Researcher: The target is flavin reductase from Plantactinospora: MYGPHARFRPHTPARPSFRCRTCGAPWPCQPARLGLLRAYRDNRIGLLVYLASQLQHALQDLPTTDPRELSARIVYWLPRSRPP

The starting antibody Fv, numbered sequentially along each chain, is: VH: QVQLVQSGAEVKKPGSSVKVSCKASGYTFTNPLIHWVRQAPGQGLEWMGEIATGSGYTDYNQRFKGRVTITADESTSTAYMELSSLRSEDTAVYYCARLKLRPSSGEDIWGQGTLVTVSS VL: DIVMTQTPLSLSVTPGQPASISCRSSQSLEDDDGDNLLHWYLQKPGQSPQLLIYEASNRASGVPDRFSGSGSGTDFTLKISRVEAEDVGVYYCMQKLFLPFTFGQGTKLEIK

The two are predicted to dock like this:
């Protein structure tokens, strides 16, 4: 039974597919990427910790997928950010 | 009005490669995934892979490991599927598609199919 | 790979009569939201496949309400309450939970 969010779903991974529960694209989908960059704009370390925890879940969910491919997809999509 | 229009039929020799194009028209990108599915004559459907056109992320069916490459050109709204080292069992109709994955996804849209015949 | 097994593989139906097609998967198709990532397609003669049912039980846009889907986990059913001449073709179930996405072998529906 869905609670008050029955019609709303965030752009977070559904398990065990590890696809966005809202749009079905491999997570992180484009809206998830943009949302994460916005939410963590002043906390890159926090973002990396979060993505590392999601990578650990993806490795459990997708045991036949190359771990290097999952790492690239889940973590290494992040743009490099350098102070001016 | 959204259509996926594929390139024309091809006849190929074993060992060669084929590259099929899939152009989106009337298309507003709300779901940038393009999938490729093939169907051998008188046979069922077989998923080959997908590309997320914005990020370039691809996934492939391991049955085609190393032989299939899916690419996209955002500027022309065109996706491509290249299959190398062709064998006679690769004779099939190749479809590109935008598949409905979730309730909020766009509609299911399939190209018209491209017949690729591999014969010696 | 997830094996999708359809029964029957061929079905001959008198117009106006019901039809039922079963699809069984080698693993559960339920995700952590409780959604079943099982879809039904119809390929009419000479045409590209068209989506009938997504996520086990939801009719795609424009699909008549005589088509219904049910089931969960590993066992799914497509029902046509009253078969019409335009329903002729091959029906496929497809799972979209695990890569590679896989289809059943197809059920050819014919009119008697």
């Amino acid at each position: 039974m869905y609670g008050p969010h029955a019609r709303f779903r965030p752009h977070t991974p559904a398990r065990p597919s590890f696809r966005c529960r809202t749009c079905g694209a491999p997570w992180p989908c484009q809206p998830a990427r943009l949302g994460l960059l916005r939410a963590y704009r002043d906390n890159r370390i926090g973002l990396l910790v979060y993505l590392a925890s999601q990578l650990q879940h993806a490795l459990q969910d997708l045991p036949t997928t190359d771990p290097r491919e999952l790492s690239a997809r889940i973590v290494y999509w992040l743009p490099r950010s350098r102070p001016p | 009005q959204v259509q996926l229009v594929q390139s024309g039929a091809e006849v190929k020799k074993p060992g060669s490669s084929v590259k099929v194009s899939c152009k989106a028209s009337g298309y507003t990108f709300t779901n940038p995934l393009i999938h490729w599915v093939r169907q051998a004559p008188g046979q069922g459907l077989e998923w080959m892979g997908e590309i997320a056109t914005g990020s370039g992320y691809t996934d492939y069916n391991q049955r085609f490991k190393g032989r299939v490459t899916i690419t996209a050109d955002e500027s022309t709204s065109t996706a491509y599927m290249e299959l190398s080292s062709l064998r006679s069992e690769d004779t099939a109709v190749y479809y590109c598609a935008r598949l409905k994955l979730r309730p909020s996804s766009g509609e299911d849209i399939w190209g018209q199919g491209t017949l690729v015949t591999v014969s010696s | 790979d997830i094996v999708m097994t359809q029964t029957p593989l061929s079905l001959s139906v008198t117009p106006g009569q019901p039809a039922s097609i079963s699809c069984r998967s080698s693993q559960s198709l339920e995700d952590d939201d409780g959604d079943n990532l099982l879809h039904w397609y119809l390929q009419k003669p000479g045409q590209s496949p068209q989506l009938l049912i997504y996520e086990a039980s939801n009719r795609a846009s424009g699909v008549p309400d005589r088509f219904s889907g049910s089931g969960s986990g590993t066992d799914f059913t497509l029902k046509i309450s009253r078969v019409e001449a335009e329903d002729v073709g091959v029906y496929y179930c497809m799972q979209k939970l695990f890569l590679p996405f896989t289809f059943g072998q197809g059920t050819k529906l014919e009119i008697k």

Modeller: All structures and binding effects here are predicted by computation rather than measured in a laboratory.

Researcher: What does light-chain D32E do?

Modeller: The aspartate, in CDR-L1, touches target A14, hydrogen-bonds to the R15 backbone and forms a salt bridge with R21. The mutation is predicted to be neutral. Glutamate keeps the R15 packing and main-chain hydrogen bond but drops the salt bridge, which therefore seems dispensable.

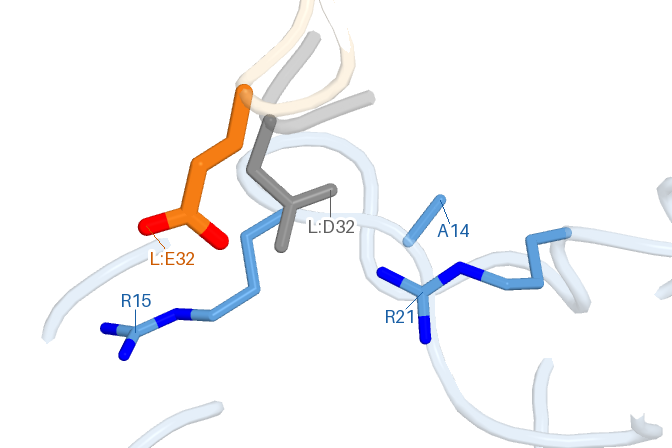
Light-chain D32E, with the old side chain gray, the new one orange, and target A14, R15 and R21 blue. In every panel, a dashed line is a polar contact in that particular model; the discussion ignores those that don't recur across predictions.

Researcher: And heavy-chain S55Q?

Modeller: This CDR-H2 serine only grazes target R33. The mutant is predicted to bind better and becomes the parent sequence. Glutamine rests against the target's helical residues Q30 and R33, probably because its extra length spans a gap that serine leaves open.

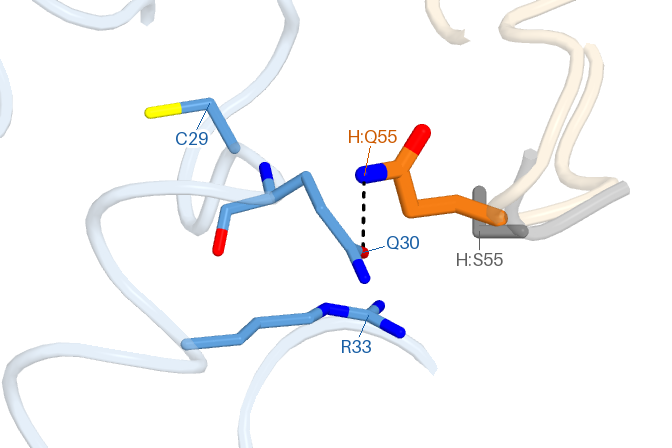
Heavy-chain S55Q with target C29, Q30 and R33.

Researcher: What about heavy-chain E50D?

Modeller: E50, also in CDR-H2, forms a salt bridge with target R19. The mutant ranks far lower, so glutamate stays. Aspartate still pairs with R19, but the antibody shifts on the target, and heavy-chain Q55 loses its contact with target R33. The shorter acid may keep its partner only by displacing the rest of the interface.

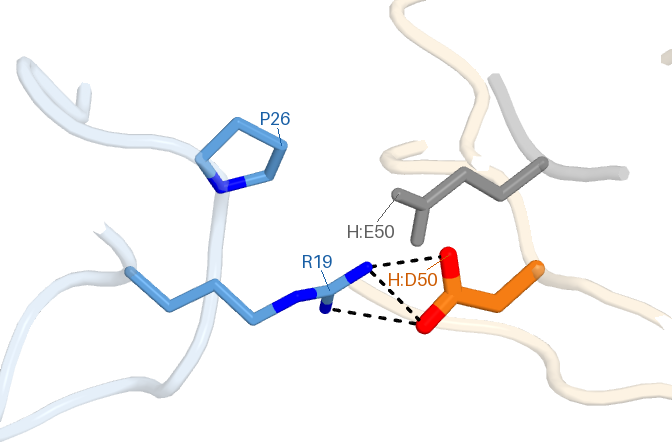
Heavy-chain E50D with target R19 and P26.

Researcher: How does heavy-chain L33V fare?

Modeller: The CDR-H1 leucine lies against target A25 and P26. Valine is predicted to be beneficial and joins the parent sequence. It touches only A25, while light-chain D32 loses some contacts and light-chain D33 settles against target R21. A smaller hydrophobic side chain may fit more comfortably here, though the contacts alone don't explain the gain.

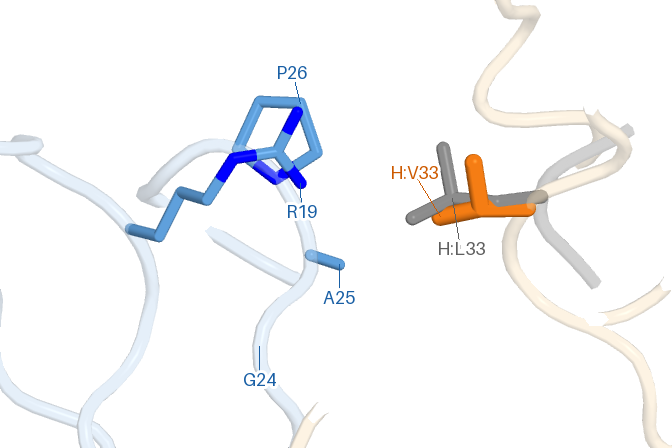
Heavy-chain L33V with target R19, G24, A25 and P26.

Researcher: What happens with light-chain D32Y?

Modeller: In the current parent sequence, D32 contacts target R15 through packing and a bond between the two backbones. The mutant ranks about level, so aspartate remains. Tyrosine preserves both contacts and also reaches target P16. As with glutamate, the main-chain bond survives, which may explain the tolerance.

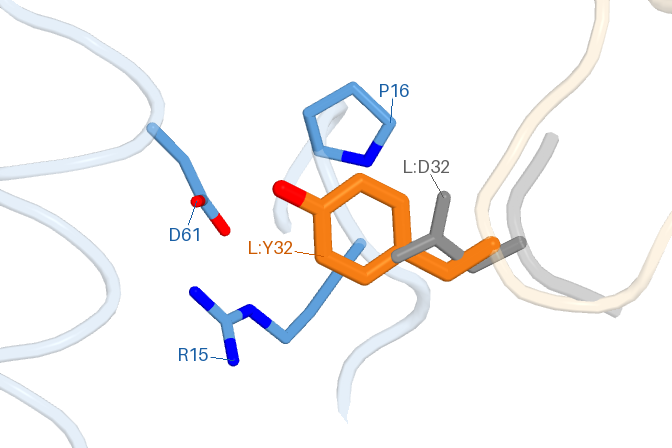
Light-chain D32Y with target R15, P16 and D61.

Researcher: And next door, light-chain D33N?

Modeller: D33 lies against target R21 and forms a salt bridge with it. The change is predicted to be neutral and is not kept. Asparagine hydrogen-bonds to R21 instead, suggesting that a negative charge is optional here.

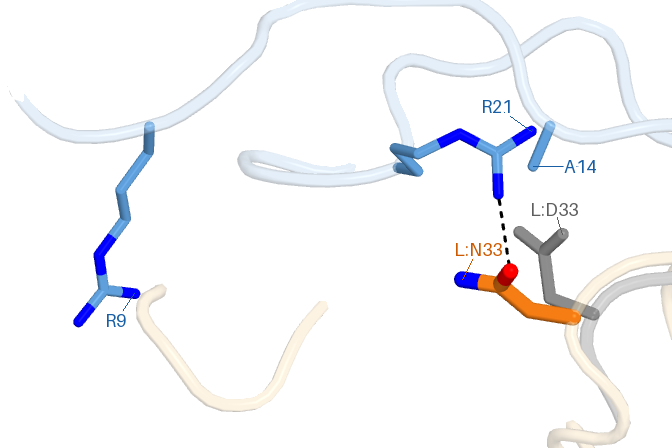
Light-chain D33N with target R9, A14 and R21.

Researcher: What does light-chain K96A do?

Modeller: This CDR-L3 lysine has no consistent contact with the target. The mutant ranks higher and becomes the parent sequence. Alanine merely brushes target S17, but heavy-chain T58 and D59 gain polar contacts with target R73, and D59 also bonds to target T65, while CDR-H3 gives up some contacts. Removing a long, positive side chain near an arginine-rich surface plausibly lets the antibody seat better.

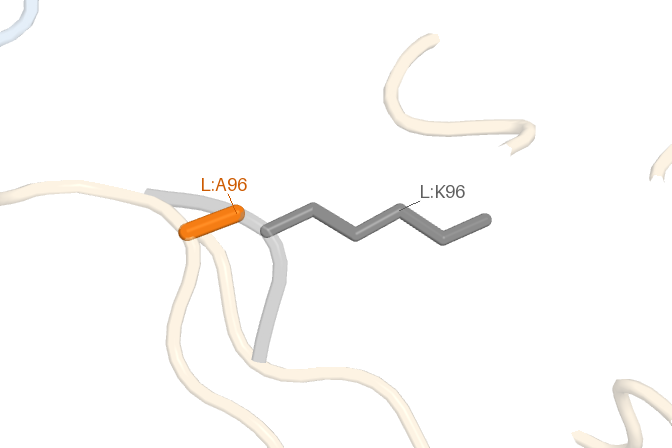
Light-chain K96A, with no target residue close enough to be drawn.

Researcher: How about heavy-chain S105F?

Modeller: The CDR-H3 serine hydrogen-bonds to the backbone of target C23. Phenylalanine is predicted to be deleterious, so serine stays. The ring lies against target T22 and C23 but has no hydroxyl, and the added packing apparently cannot replace the lost bond.

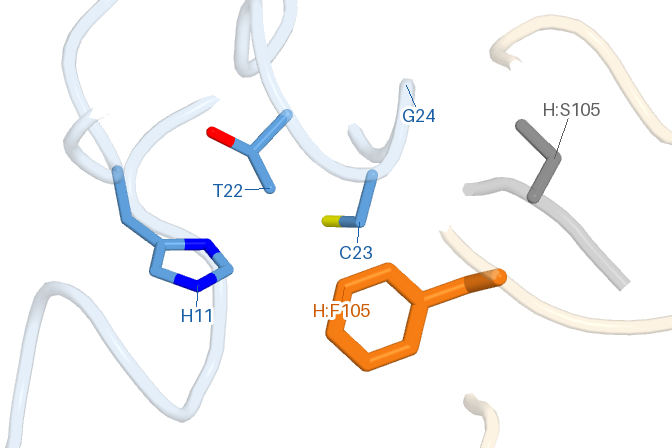
Heavy-chain S105F with target H11, T22, C23 and G24.

Researcher: And heavy-chain N31H?

Modeller: N31, in CDR-H1, makes only glancing contact with target Q30. Predicted binding is about the same, and the parent sequence stands. Histidine finds no lasting partner, so there seems to be little gained or lost.

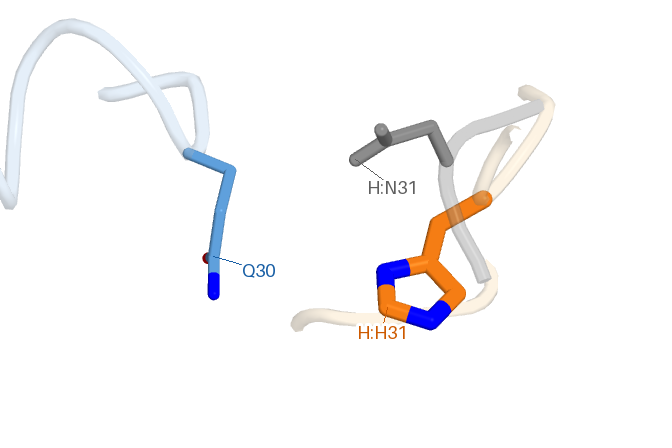
Heavy-chain N31H with target Q30.

Researcher: What comes of light-chain F101L?

Modeller: This CDR-L3 phenylalanine rests against target R19. The mutant is predicted to bind worse and is set aside. Leucine hardly reaches R19, and heavy-chain T58 loses its bond to target R73. A broad aromatic face probably suits the arginine better than a branched aliphatic group does.

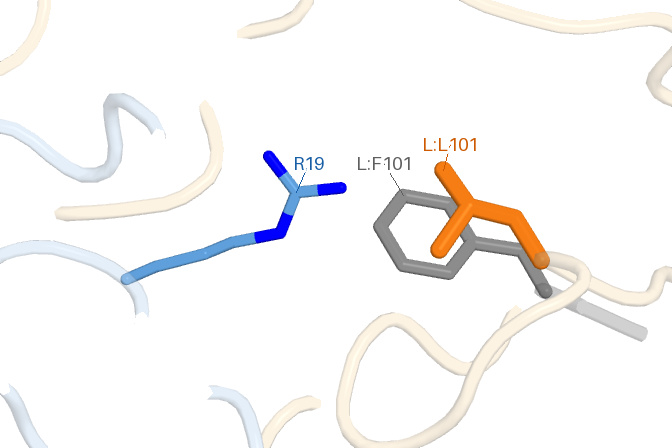
Light-chain F101L with target R19.

Researcher: What about heavy-chain R102S?

Modeller: R102, in CDR-H3, runs along target R21, T22 and C23, close to the like charge of target R9. Serine ranks lower, so arginine stays. The serine hydrogen-bonds to the T22 backbone, but the packing disappears, as does the bond from heavy-chain S105 to target C23. Those losses seem to outweigh any relief from charge repulsion.

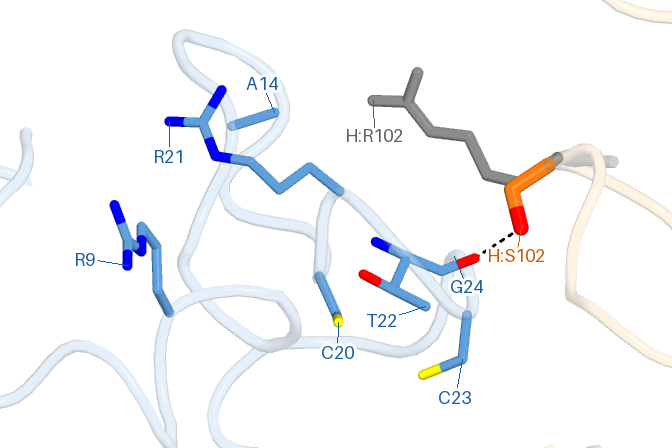
Heavy-chain R102S with target R9, R21, T22 and C23 among the residues drawn.

Researcher: How does light-chain L97V compare?

Modeller: The CDR-L3 leucine touches target P16. Valine is predicted to be neutral and is not adopted. It touches the same proline, so either hydrophobic side chain appears adequate.

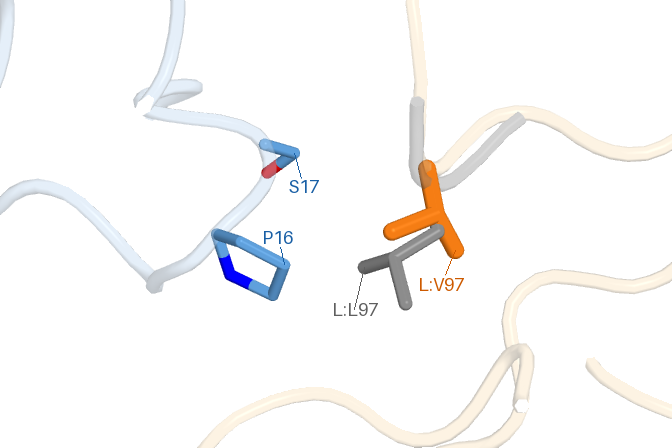
Light-chain L97V with target P16 and S17.

Researcher: And heavy-chain R102Y?

Modeller: This again replaces the arginine lying along target R21, T22 and C23. The mutant is predicted to bind worse, leaving the parent sequence unchanged. Tyrosine hydrogen-bonds to target S17 and touches R19, R21 and G24, but leaves T22 and C23. Heavy-chain Y57 also loses its contacts with target P28 and R33. Neither serine nor tyrosine reproduces arginine's packing along T22 and C23, which may be their shared weakness.

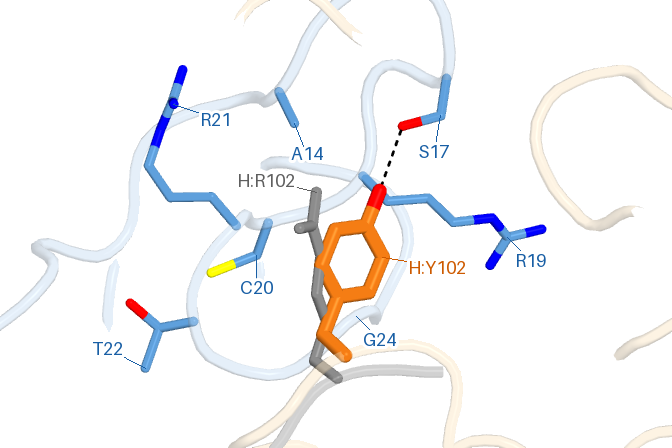
Heavy-chain R102Y with target S17, R19, R21, T22 and G24 among the residues drawn.

Researcher: What does light-chain N36S do?

Modeller: N36, in CDR-L1, makes no persistent target contact. The mutant ranks about the same and is not carried forward. Serine makes none either, which probably explains the lack of effect.

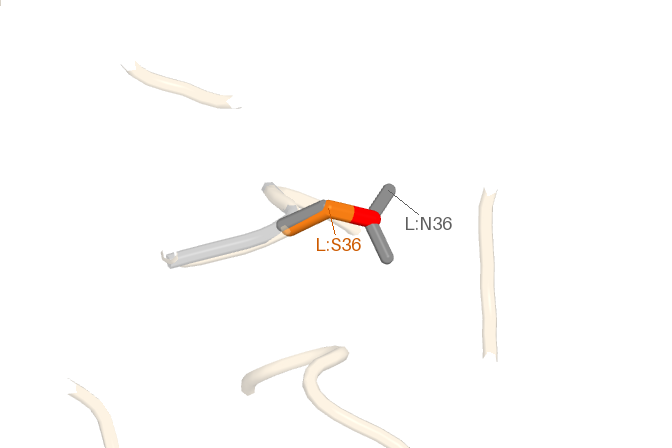
Light-chain N36S, with no target residue near enough to be shown.

Researcher: What about heavy-chain N31S?

Modeller: The asparagine just skims target Q30. This mutation is predicted to be neutral, so N31 stays. Serine, like histidine, has no stable partner, suggesting that this position contributes little.

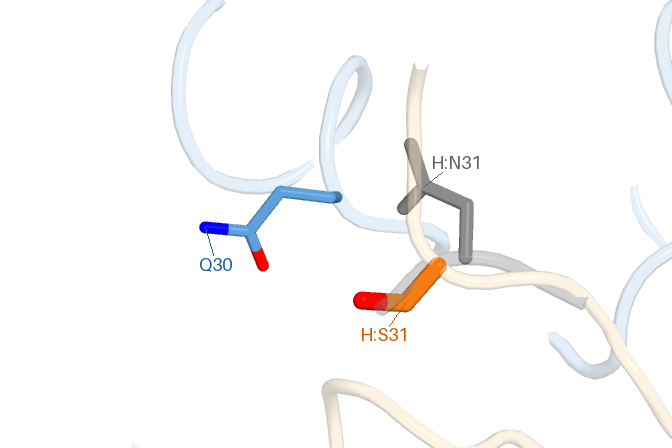
Heavy-chain N31S with target Q30.

Researcher: How does heavy-chain V33W fare?

Modeller: The valine sits against target A25. The mutant is predicted to bind far worse, and valine is retained. Tryptophan touches target R19 and P26 and bonds to the G24 backbone, but heavy-chain Y57 loses target P28, and heavy-chain T58 loses target R73. The bulky ring likely pushes CDR-H2 out of place. With valine ahead of both leucine and tryptophan, the site seems to have limited room.

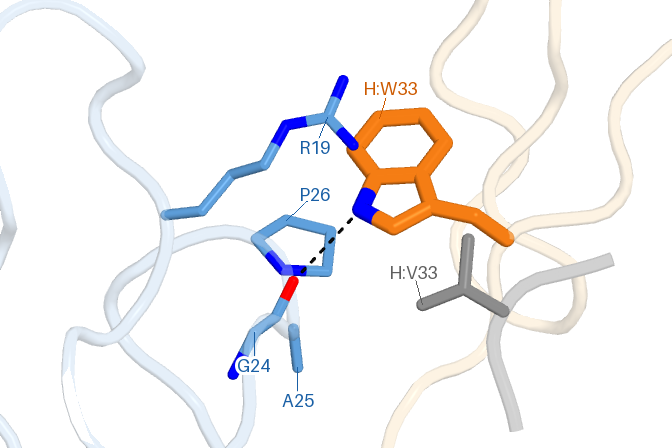
Heavy-chain V33W with target R19, G24, A25 and P26.

Researcher: And light-chain D33G?

Modeller: In this parent sequence, D33 forms salt bridges with target R9 and R21. The mutant ranks about level and is not kept. Glycine loses the bridges and scarcely touches R21. As with asparagine, the charge appears dispensable, perhaps because water competes well for these partners.

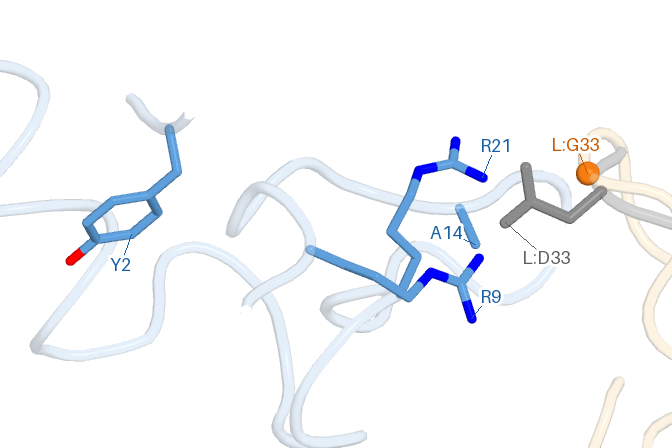
Light-chain D33G with target Y2, R9, A14 and R21.

Researcher: Which sequence ranks highest overall?

Modeller: The one carrying heavy-chain L33V and S55Q with light-chain K96A. It is predicted to bind far better than the start, and its interface is modelled with confidence.

Its sequence is: VH: QVQLVQSGAEVKKPGSSVKVSCKASGYTFTNPVIHWVRQAPGQGLEWMGEIATGQGYTDYNQRFKGRVTITADESTSTAYMELSSLRSEDTAVYYCARLKLRPSSGEDIWGQGTLVTVSS VL: DIVMTQTPLSLSVTPGQPASISCRSSQSLEDDDGDNLLHWYLQKPGQSPQLLIYEASNRASGVPDRFSGSGSGTDFTLKISRVEAEDVGVYYCMQALFLPFTFGQGTKLEIK

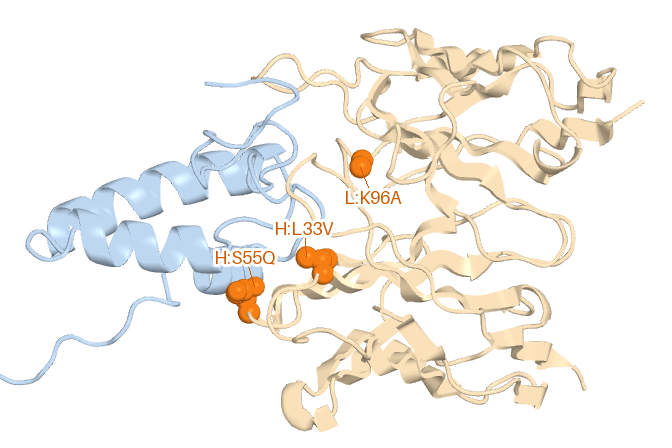
The whole final complex, with the target pale blue, the antibody pale orange and the side chains that differ from the start as orange spheres.

Researcher: What does this target want from a binder?

Modeller: The predictions favor a close fit along the target loop from R19 to P26. Target R19 is best served by the reach of glutamate at heavy-chain 50 and an aromatic ring at light-chain 101. Target R21 to C23 favors arginine at heavy-chain 102 and a hydrogen-bonding serine at heavy-chain 105, while target A25 suits a compact hydrophobic residue at heavy-chain 33.

Beyond that loop, the predictions favor glutamine at heavy-chain 55, reaching target R33, and a small, uncharged residue at light-chain 96. Heavy-chain Y57, T58 and D59 gather around target R73, though no mutant tests them directly. Heavy-chain 31 and light-chain 32, 33, 36 and 97 tolerate the substitutions tried, even where salt bridges disappear.

The changes to avoid, by these predictions, are bulk at heavy-chain 33 or 105, a shorter acid at heavy-chain 50, serine or tyrosine at heavy-chain 102, lysine at light-chain 96 and loss of the ring at light-chain 101. Extra contacts at one position appear to help only when the rest of the interface can accommodate them.